# An antibody Fv against the helical face of TherJR_2591

The surface covered by this antibody Fv is a stretch of helices on TherJR_2591, a UPF0342 protein from Thermincola. It mixes aromatic and aliphatic side chains with acids and bases. The heavy chain spans most of it, and the light chain meets a charged edge.

Target sequence: MNVYDLAHNLARAIRENEYYKEFARAKKLIDGDAEAKKILTDFRNRQMEVEKARLLGQKPPADKMEALHKMQEIITANQKIKSYLEAEFKFGRLMADIQKIIGEGLDLFEKNA

Starting antibody: VH: EVKLHQSGAELVNPGASVKISCKAPGYLSYRDYIEWVKQRPGHGLEWIGEILAFLRFTNYNEKFKDKATFTADTSSNTAYMQLSSLTSDDSAVYYCAKNEFLYWGQGTTVTVSS VL: DIELTQSPSSMYASLGERVTITCKASQDIEHKLNWFQQKPGKSPKTLIYHAKLLKDGVPSRFSGSGSGQDYSLIISSLEFEDMGIYYCLQSYSKTKTFGGGTKLELK

Here is the predicted structure of the unmutated complex.
Amino acid sequence: MNVYDLAHNLARAIRENEYYKEFARAKKLIDGDAEAKKILTDFRNRQMEVEKARLLGQKPPADKMEALHKMQEIITANQKIKSYLEAEFKFGRLMADIQKIIGEGLDLFEKNA
Amino acid sequence: EVKLHQSGAELVNPGASVKISCKAPGYLSYRDYIEWVKQRPGHGLEWIGEILAFLRFTNYNEKFKDKATFTADTSSNTAYMQLSSLTSDDSAVYYCAKNEFLYWGQGTTVTVSS
Amino acid sequence: DIELTQSPSSMYASLGERVTITCKASQDIEHKLNWFQQKPGKSPKTLIYHAKLLKDGVPSRFSGSGSGQDYSLIISSLEFEDMGIYYCLQSYSKTKTFGGGTKLELK
């Protein structure tokens, strides 16, 4: 079986996986709720500011960390958003595991941390 | 090398509670979770549960759900495990670990006096 | 809960020997298996994750194999620093479980 046939089979298996299905359902609920989408988008933007600093080897600015922490209470009080983030986390772990498996033995670059 | 720092050894009376801390050296993101593990001599390792620190989502081993309570203070990057109603069976070394056990704390010895 | 049965519970081996430690799960765990090494008085150290992936900094003499219910940790040529207790852990189910451990001692 050639690599492209196997890749199509993998894509199909991912779509049939319960983590994907749960994430897709949670996404639909968010998409149908404009306020939840706005909160989630704001959370994502604040996360990105913190992660950008960390990826550049810099200490995240205190004001960006405070802004992110203020979202914590808002996020944890909204069950729809909380459930979406939990489903996203679980699906993200599945995808990360798959990427690690695919990358086994394909070390063409130096690994950094 | 990333290391988690746990609070020091505890000697406690039966029936008391103890709270073990686990401090991460960096920031705890919404994707970071802390695992808790018990090790008694002769019993190997037991998984107690985990906390997804920022979201405060917890997942307990059913065996420990009435024994352990997880909390986290993301502003100090510290997770906590409280053990309640201590008995001699709770005497053990307790470990925290981060993100599928990629990083471990040094362990905290809890001794419940007889 | 998914039960993990490690074999052997303890063993002696000589320097340079090939060592194999097994971990059998009570059901298919889809490669969601980690291997740890613990030396006396120290925290466990991750060697292998996702059944076959070697953690950075772990010597290449360590490898993992297996699928489904049957997994193995292999040390291709035993070194003195490899003495200790080895544990497997499954992370397939909601409740994670460890194997009983395998004590590896120098012959």
């Amino acid at each position: 079986m050639n690599v492209y046939d196997l890749a199509h089979n993998l894509a199909r298996a991912i779509r049939e996986n319960e983590y994907y299905k749960e994430f897709a359902r949670a996404k639909k609920l968010i998409d149908g709720d404009a306020e939840a989408k706005k909160i989630l988008t704001d959370f994502r933007n604040r996360q990105m500011e913190v992660e950008k600093a960390r990826l550049l080897g810099q200490k995240p600015p205190a004001d960006k960390m405070e802004a992110l922490h203020k979202m914590q209470e808002i996020i944890t009080a909204n069950q729809k958003i909380k459930s979406y983030l939990e489903a996203e986390f679980k699906f993200g772990r599945l995808m990360a595991d798959i990427q690690k498996i695919i990358g086994e033995g394909l070390d063409l670059f130096e690994k950094n941390a | 090398e990333v290391k988690l720092h746990q609070s020091g050894a505890e000697l406690v009376n039966p029936g008391a509670s103890v709270k073990i801390s686990c401090k991460a050296p960096g920031y705890l993101s919404y994707r970071d979770y802390i695992e808790w593990v018990k090790q008694r001599p002769g019993h190997g390792l037991e998984w107690i549960g985990e906390i997804l620190a920022f979201l405060r989502f917890t997942n307990y081993n059913e065996k420990f759900k009435d024994k352990a309570t997880f909390t986290a203070d993301t502003s100090s990057n510290t997770a906590y495990m409280q053990l309640s109603s201590l008995t001699s069976d709770d005497s053990a070394v307790y470990y925290c670990a981060k993100n599928e056990f990629l990083y471990w704390g040094q362990g905290t010895t809890v001794t419940v006096s007889s | 809960d998914i039960e993990l049965t490690q074999s052997p519970s303890s063993m002696y081996a000589s320097l340079g020997e090939r060592v194999t430690i097994t971990c059998k799960a009570s059901q298919d765990i889809e490669h969601k298996l980690n291997w740890f090494q613990q030396k006396p008085g120290k925290s466990p150290k991750t060697l292998i994750y996702h059944a076959k992936l070697l953690k950075d900094g772990v010597p290449s003499r360590f490898s993992g194999s297996g699928s489904g219910q049957d997994y193995s940790l292999i040390i291709s040529s035993l070194e003195f620093e490899d003495m200790g207790i080895y544990y497997c852990l499954q992370s397939y189910s909601k409740t994670k479980t460890f194997g009983g451990g395998t004590k590896l001692e120098l012959k």

The structures here are computed, and each outcome reflects a prediction about the interface, with no affinity measured. Antibody residues carry H: or L: for the heavy or light chain and are numbered sequentially along each chain; residues without a prefix belong to the target. Each step makes one or more swaps in the reference, the best design so far.

## The heavy-chain loops along the helices

What does H:p.Arg31Lys + H:p.Phe57Trp do to the starting design? H:Arg31 in CDR-H1 rests against Phe89, and H:Phe57 in CDR-H2 against Glu86. The pair is predicted to bind better and becomes the reference. The lysine only grazes Phe89, while the tryptophan reaches both Glu86 and Lys90. Arg93 gains contact with H:Tyr33 and changes its salt-bridge partner from H:Glu100 to H:Glu50. The broader ring may contribute, though neither swap is tested alone.

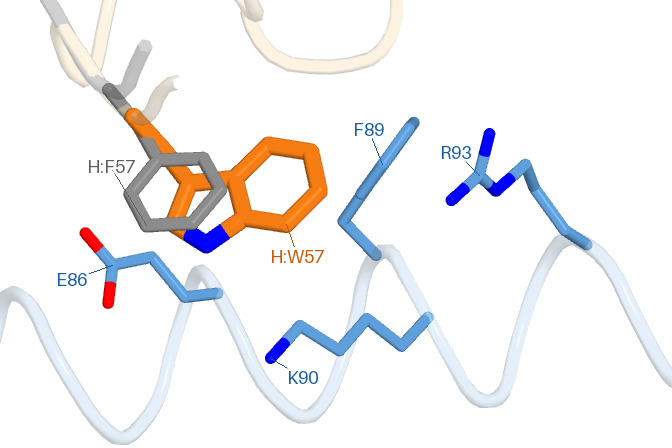
H:p.Phe57Trp beside Glu86, Phe89, Lys90 and Arg93, with the old side chain gray, the new one orange and target residues blue. Only one of the repeated predictions is pictured each time, with dashes for its possible hydrogen bonds; the text goes by what most predictions agree on, which may be fewer bonds.

How does CDR-H2 respond to H:p.Ala53Trp + H:p.Phe54Asn? H:Ala53 brushes Gln72, while H:Phe54 lies against Phe43 and Gln72 and hydrogen-bonds to the latter through its backbone. Predicted affinity decreases sharply. The model cannot place the antibody reliably, so new contacts are unknown. Crowding by the tryptophan and loss of the phenyl ring are both possible causes.

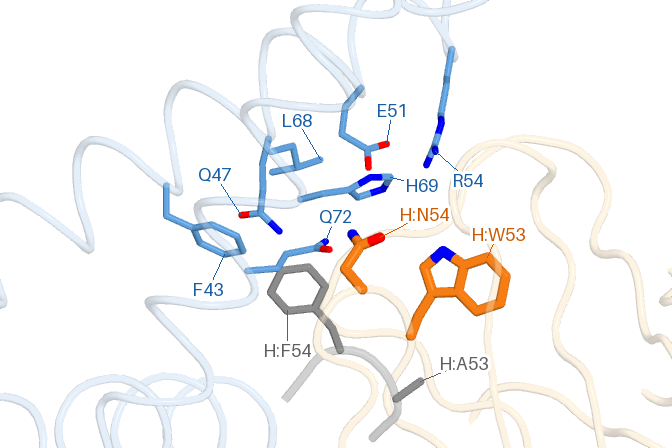
H:p.Ala53Trp + H:p.Phe54Asn near Phe43, Leu68 and Gln72.

What follows from H:p.Glu100Gln? This CDR-H3 glutamate sits close to Asp97, another negative charge. The swap is expected to hurt. The glutamine settles against Arg93, which loses its contact with H:Tyr33 and its salt bridge to H:Glu50. That rearrangement may outweigh any relief from repulsion.

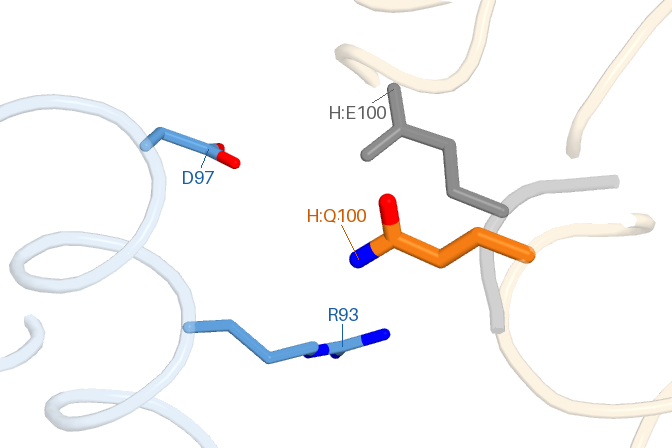
H:p.Glu100Gln with Arg93 and Asp97.

How does H:p.Tyr27Trp + H:p.Tyr33Asn + H:p.Phe54Leu + L:p.Asp56Asn fare? H:Tyr27 contacts Val50, Arg54 and Met65, H:Tyr33 covers Phe89 and Arg93, and H:Phe54 meets Phe43 and Gln72. L:Asp56 has no lasting partner. This design is predicted to bind much worse. The tryptophan keeps only Arg54 and H:Asn33 scarcely reaches its neighbours, although the leucine preserves the contacts at its position. L:Asn56 hydrogen-bonds to the Lys111 backbone, and H:Glu100 pairs with Arg93. Poorer aromatic packing is a plausible cause, but no single swap can be blamed.

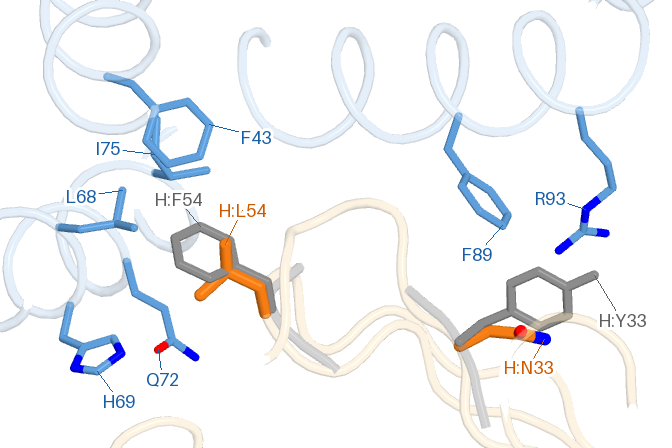
H:p.Tyr33Asn + H:p.Phe54Leu among Phe43, Gln72, Phe89 and Arg93.

What about H:p.Tyr33Gly, which removes the side chain lying over Phe89 and Arg93? Predicted affinity is about unchanged, and the reference stays. The glycine makes only a passing contact with Arg93, which now pairs with H:Glu100 instead of H:Glu50. This ring appears dispensable, perhaps because the neighbouring contacts readjust.

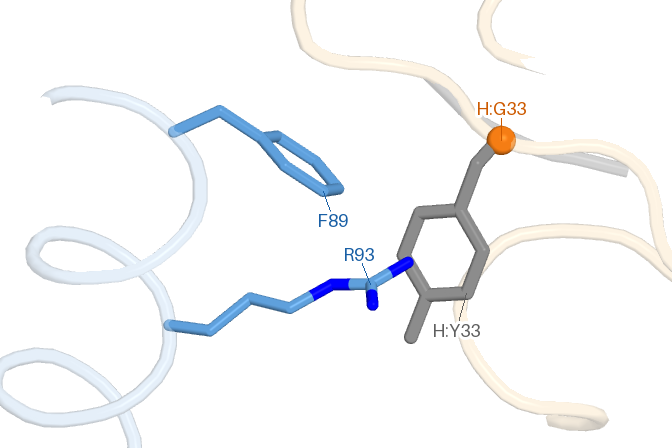
H:p.Tyr33Gly next to Phe89 and Arg93.

## The light-chain edge and the heavy-chain core

What comes of H:p.Leu52Asn + H:p.Phe101Trp + L:p.Lys52Phe + L:p.Leu53Arg? H:Leu52 touches Phe89, and H:Phe101 makes no regular target contact. In CDR-L2, L:Lys52 skims Glu104 and L:Leu53 leans on Lys100 and Glu104. Together the swaps are expected to help, and all are carried forward. H:Asn52 still meets Phe89, neither new aromatic settles on the target, and L:Arg53 lies along Glu104. H:Glu100 gains a salt bridge to Lys100. An arginine may suit this acidic spot, but the credit belongs to the whole set.

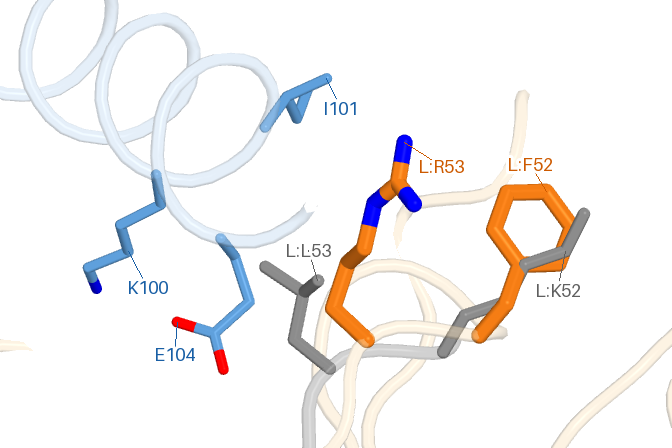
L:p.Lys52Phe + L:p.Leu53Arg beside Lys100, Ile101 and Glu104.

What is the effect of H:p.Phe54Ile? The phenylalanine still lies against Phe43 and Gln72, with its backbone bonded to Gln72. Predicted affinity decreases steeply, and no dependable binding arrangement emerges. Isoleucine is also hydrophobic, so shape probably matters: a flat ring may fit against Phe43 in a way that a shorter, branched side chain cannot.

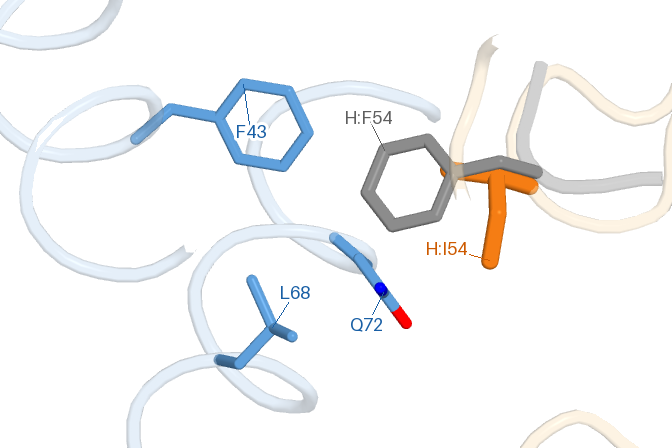
H:p.Phe54Ile with Phe43, Leu68 and Gln72.

Where does H:p.Tyr27Trp + L:p.Asp56Tyr lead? H:Tyr27 now contacts Val50, Met65 and Leu68, while L:Asp56 forms a salt bridge with Lys111 and sits near the like-charged Glu104. The pair is expected to hurt badly. The tryptophan misses Val50, the new tyrosine finds no stable partner, and H:Asn52 leaves Phe89, although L:Phe52 reaches Glu104. Either the bulkier ring or the lost salt bridge could be responsible.

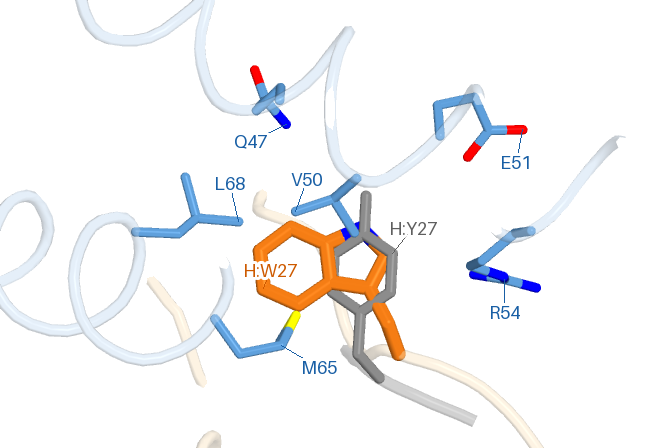
H:p.Tyr27Trp near Val50, Met65 and Leu68.

How does H:p.Asn52Ala play out, given that the asparagine rests on Phe89? The variant is predicted to bind far worse. Alanine still touches Phe89, now joined by H:Leu55, but H:Tyr27 loses Leu68 and the framework residue H:Thr74 no longer lies against Gln72. The local contact does not explain the result. Since leucine also serves here in earlier references, a side chain larger than a methyl may help position the loop.

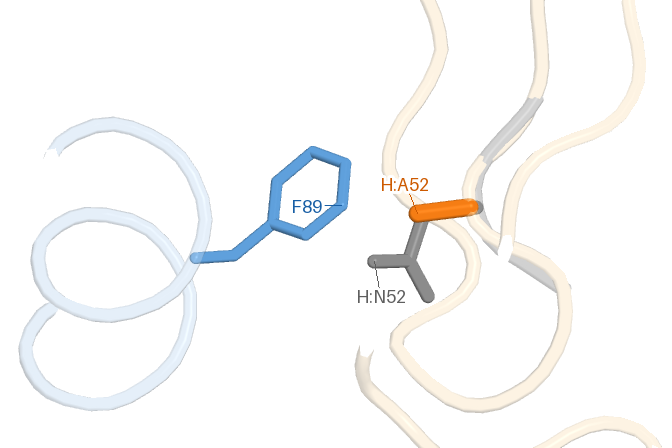
H:p.Asn52Ala beside Phe89.

What happens with H:p.Ala53Pro + H:p.Trp57Ile + H:p.Glu100Gln + L:p.Arg53Leu? The H:Ala53 backbone hydrogen-bonds to Gln72, and H:Trp57 covers Glu86, Phe89 and Lys90. H:Glu100 pairs with Lys100 close to Asp97, and L:Arg53 lies along Glu104. Binding is predicted to stay much the same, so the reference is kept. Proline retains the backbone bond, isoleucine meets Lys82 and Glu86, glutamine hydrogen-bonds to Arg93, and leucine touches Lys100, Ile101 and Glu104. Arg93 parts from H:Glu50 and H:Tyr33. Gains and losses may cancel, so no swap is shown to be neutral alone.

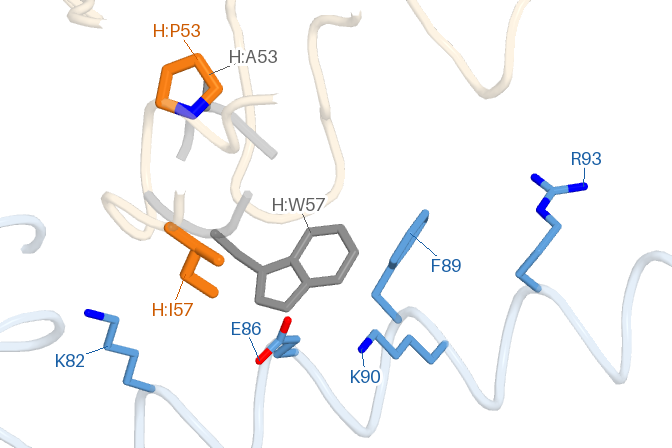
H:p.Ala53Pro + H:p.Trp57Ile with Lys82, Glu86, Phe89 and Lys90.

## CDR-H1 and its neighbours

What does the charge reversal H:p.Lys31Glu bring? The lysine makes only light contact with Glu88 and Phe89. A large decrease in predicted affinity follows. The glutamate rests against Phe89, H:Tyr30 stops lying against Glu88, and Arg93 trades H:Tyr33 and H:Glu50 for H:Glu100. An acid so near Glu88 probably disturbs the seating of the loop.

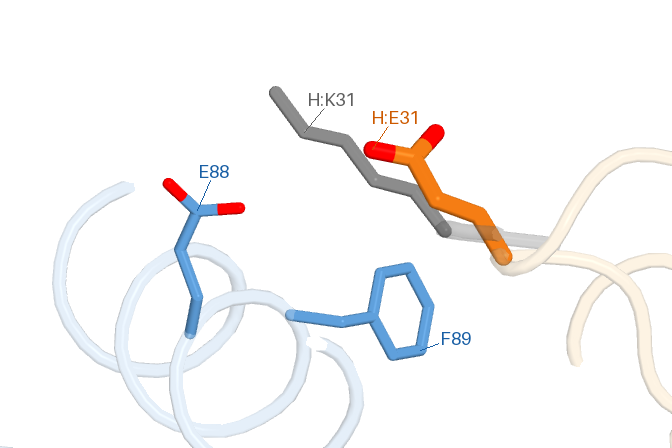
H:p.Lys31Glu next to Glu88 and Phe89.

And what of H:p.Lys31Arg + L:p.Ser91Asp? H:Lys31 again just skirts Glu88 and Phe89, while L:Ser91 in CDR-L3 has no consistent target contact. This pair is expected to hurt considerably. The restored arginine meets Phe89 but approaches the positive Arg44, the aspartate hardly reaches Arg93, and H:Asn52 loses Phe89. Repulsion or a poorly paired acid could explain it, and the step cannot separate them.

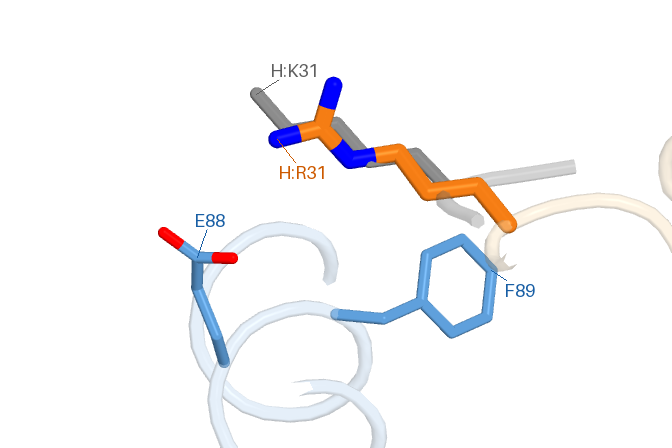
H:p.Lys31Arg next to Glu88 and Phe89.

How does the interface take H:p.Tyr27Phe + L:p.Leu54Arg? H:Tyr27 sits against Val50, Met65 and Leu68, and L:Leu54 grazes Glu104. The design is predicted to bind worse. Phenylalanine keeps Met65 and Leu68 but not Val50. The arginine fails to engage the target, while L:Phe52 comes against Glu104. The tyrosine hydroxyl may help seat the ring, though the light-chain swap could equally account for the decrease.

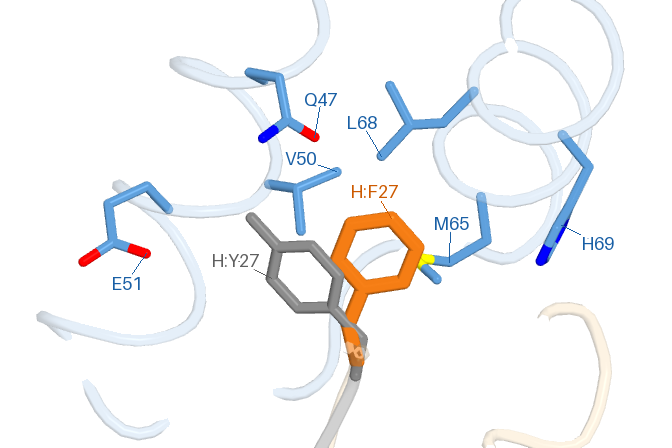
H:p.Tyr27Phe near Gln47, Val50, Met65 and Leu68.

What results from H:p.Tyr27Pro + H:p.Tyr30Phe + H:p.Tyr33Asp + H:p.Glu100Leu? H:Tyr27 covers Val50, Met65 and Leu68. H:Tyr30 lies among Phe43, Gln47, Leu85 and Glu88, hydrogen-bonding to Arg44 and Glu88. H:Tyr33 meets Phe89 and Arg93, and H:Glu100 pairs with Lys100 near Asp97. Predicted affinity decreases greatly, and the modelled complex is too uncertain to read. Removing rings and hydrogen-bonding groups together probably costs too much, but individual effects are unknown.

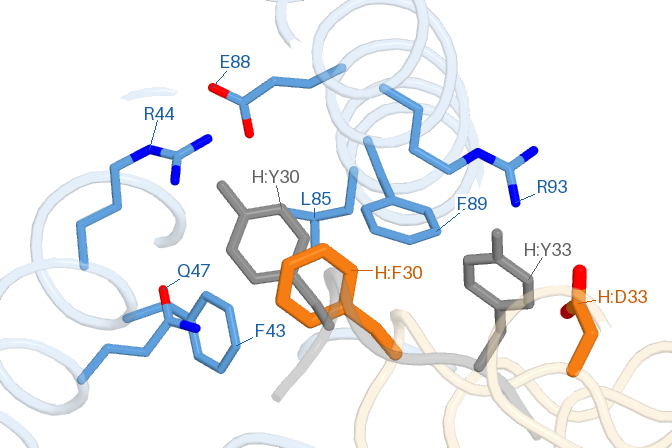
H:p.Tyr30Phe + H:p.Tyr33Asp with Phe43, Arg44, Glu88, Phe89 and Arg93.

## The charged patch from Arg93 to Lys100

What does H:p.Glu100Asn change? The glutamate has a salt bridge to Lys100 and a like-charged neighbour in Asp97. Predicted affinity increases, making this design the reference. Asparagine only brushes Asp97, and H:Phe54 gains contact with Leu68. Neutrality alone is an incomplete explanation, since glutamine is expected to hurt in an earlier reference. The shorter amide may ease repulsion without intruding on Arg93.

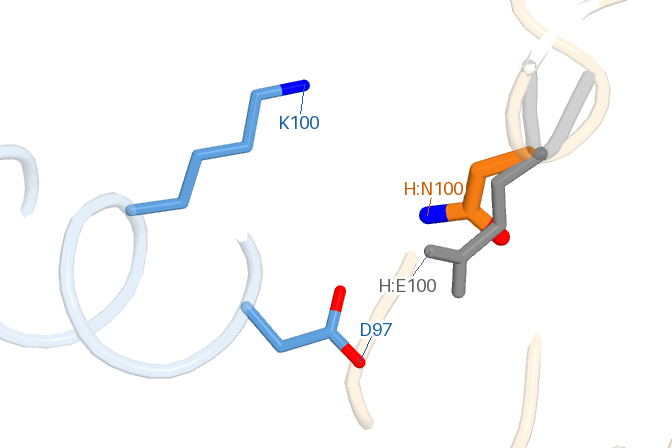
H:p.Glu100Asn with Asp97 and Lys100.

How does H:p.Glu50Asp + L:p.Tyr49Asn turn out? H:Glu50 forms a salt bridge with Arg93, and the framework residue L:Tyr49 lies against Lys100. The combination is predicted to bind much worse. Neither shorter side chain holds a target contact, and H:Tyr27 loses Gln47 and Val50. New contacts elsewhere, including H:Phe54 with Ile75, do not appear to compensate. Insufficient reach is a likely cause at either position.

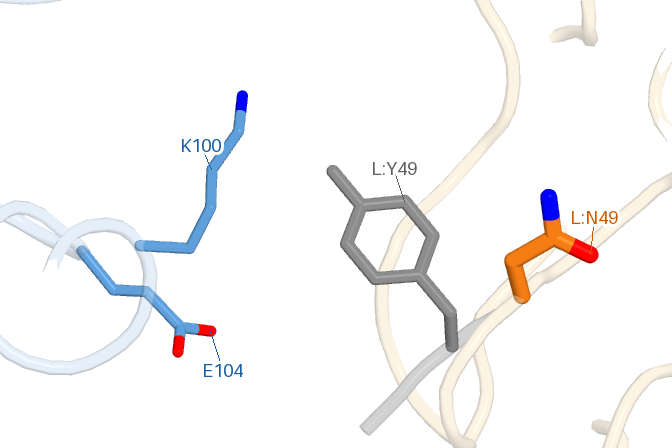
L:p.Tyr49Asn near Lys100 and Glu104.

What does H:p.Glu50Leu do at the same position, where the glutamate pairs with Arg93? It is expected to hurt severely. Leucine makes no sustained target contact, and H:Tyr27, H:Asn52 and H:Phe54 lose Gln47, Phe89 and Leu68, respectively. Taken with the aspartate result, this suggests that both charge and length matter here.

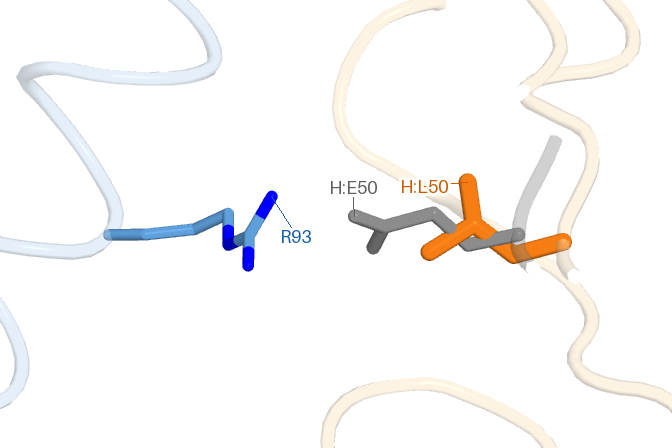
H:p.Glu50Leu beside Arg93.

## The whole interface

The best design carries H:p.Arg31Lys + H:p.Leu52Asn + H:p.Phe57Trp + H:p.Glu100Asn + H:p.Phe101Trp + L:p.Lys52Phe + L:p.Leu53Arg. It is predicted to bind far better than the start, and its interface is modelled with confidence.

Final antibody: VH: EVKLHQSGAELVNPGASVKISCKAPGYLSYKDYIEWVKQRPGHGLEWIGEINAFLRWTNYNEKFKDKATFTADTSSNTAYMQLSSLTSDDSAVYYCAKNNWLYWGQGTTVTVSS VL: DIELTQSPSSMYASLGERVTITCKASQDIEHKLNWFQQKPGKSPKTLIYHAFRLKDGVPSRFSGSGSGQDYSLIISSLEFEDMGIYYCLQSYSKTKTFGGGTKLELK

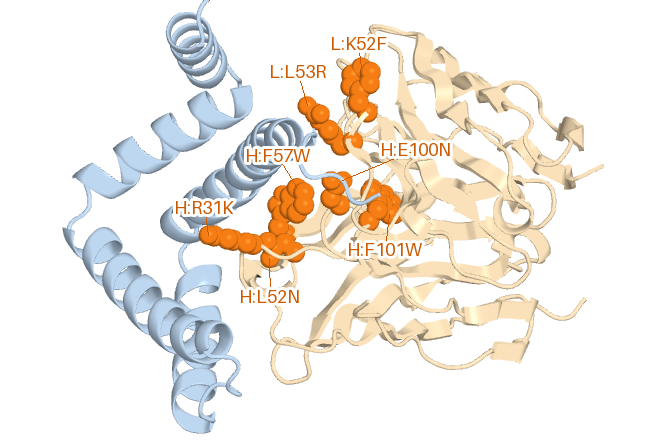
The final complex, with the target pale blue, the antibody pale orange and side chains that differ from the start shown as orange spheres.

The predictions favor aromatic rings on the target's hydrophobic patches. The clearest case is H:Phe54 against Phe43, Leu68 and Gln72. H:Tyr27 covers Val50, Met65 and Leu68 while hydrogen-bonding to Gln47, and H:Tyr30 combines packing with bonds to Arg44 and Glu88, though both tyrosines are only changed alongside other residues. H:Asn52 and H:Trp57 cover the area around Phe89, where H:Tyr33 seems optional.

On the charged surface, the predictions favor the long acid H:Glu50 facing Arg93, the short neutral H:Asn100 near Asp97, and H:Lys31 near Glu88. The best design also keeps H:Arg56 paired with Glu73 and L:Lys32 with Asp97, both untested, along with L:Tyr49 on Lys100 and L:Arg53 along Glu104.

The single swaps argue against isoleucine in place of H:Phe54, alanine for H:Asn52, an acid for H:Lys31, leucine for H:Glu50 and glutamine for H:Glu100. With less certainty, the combined swaps argue against replacing H:Tyr27 or shortening H:Glu50 and L:Tyr49.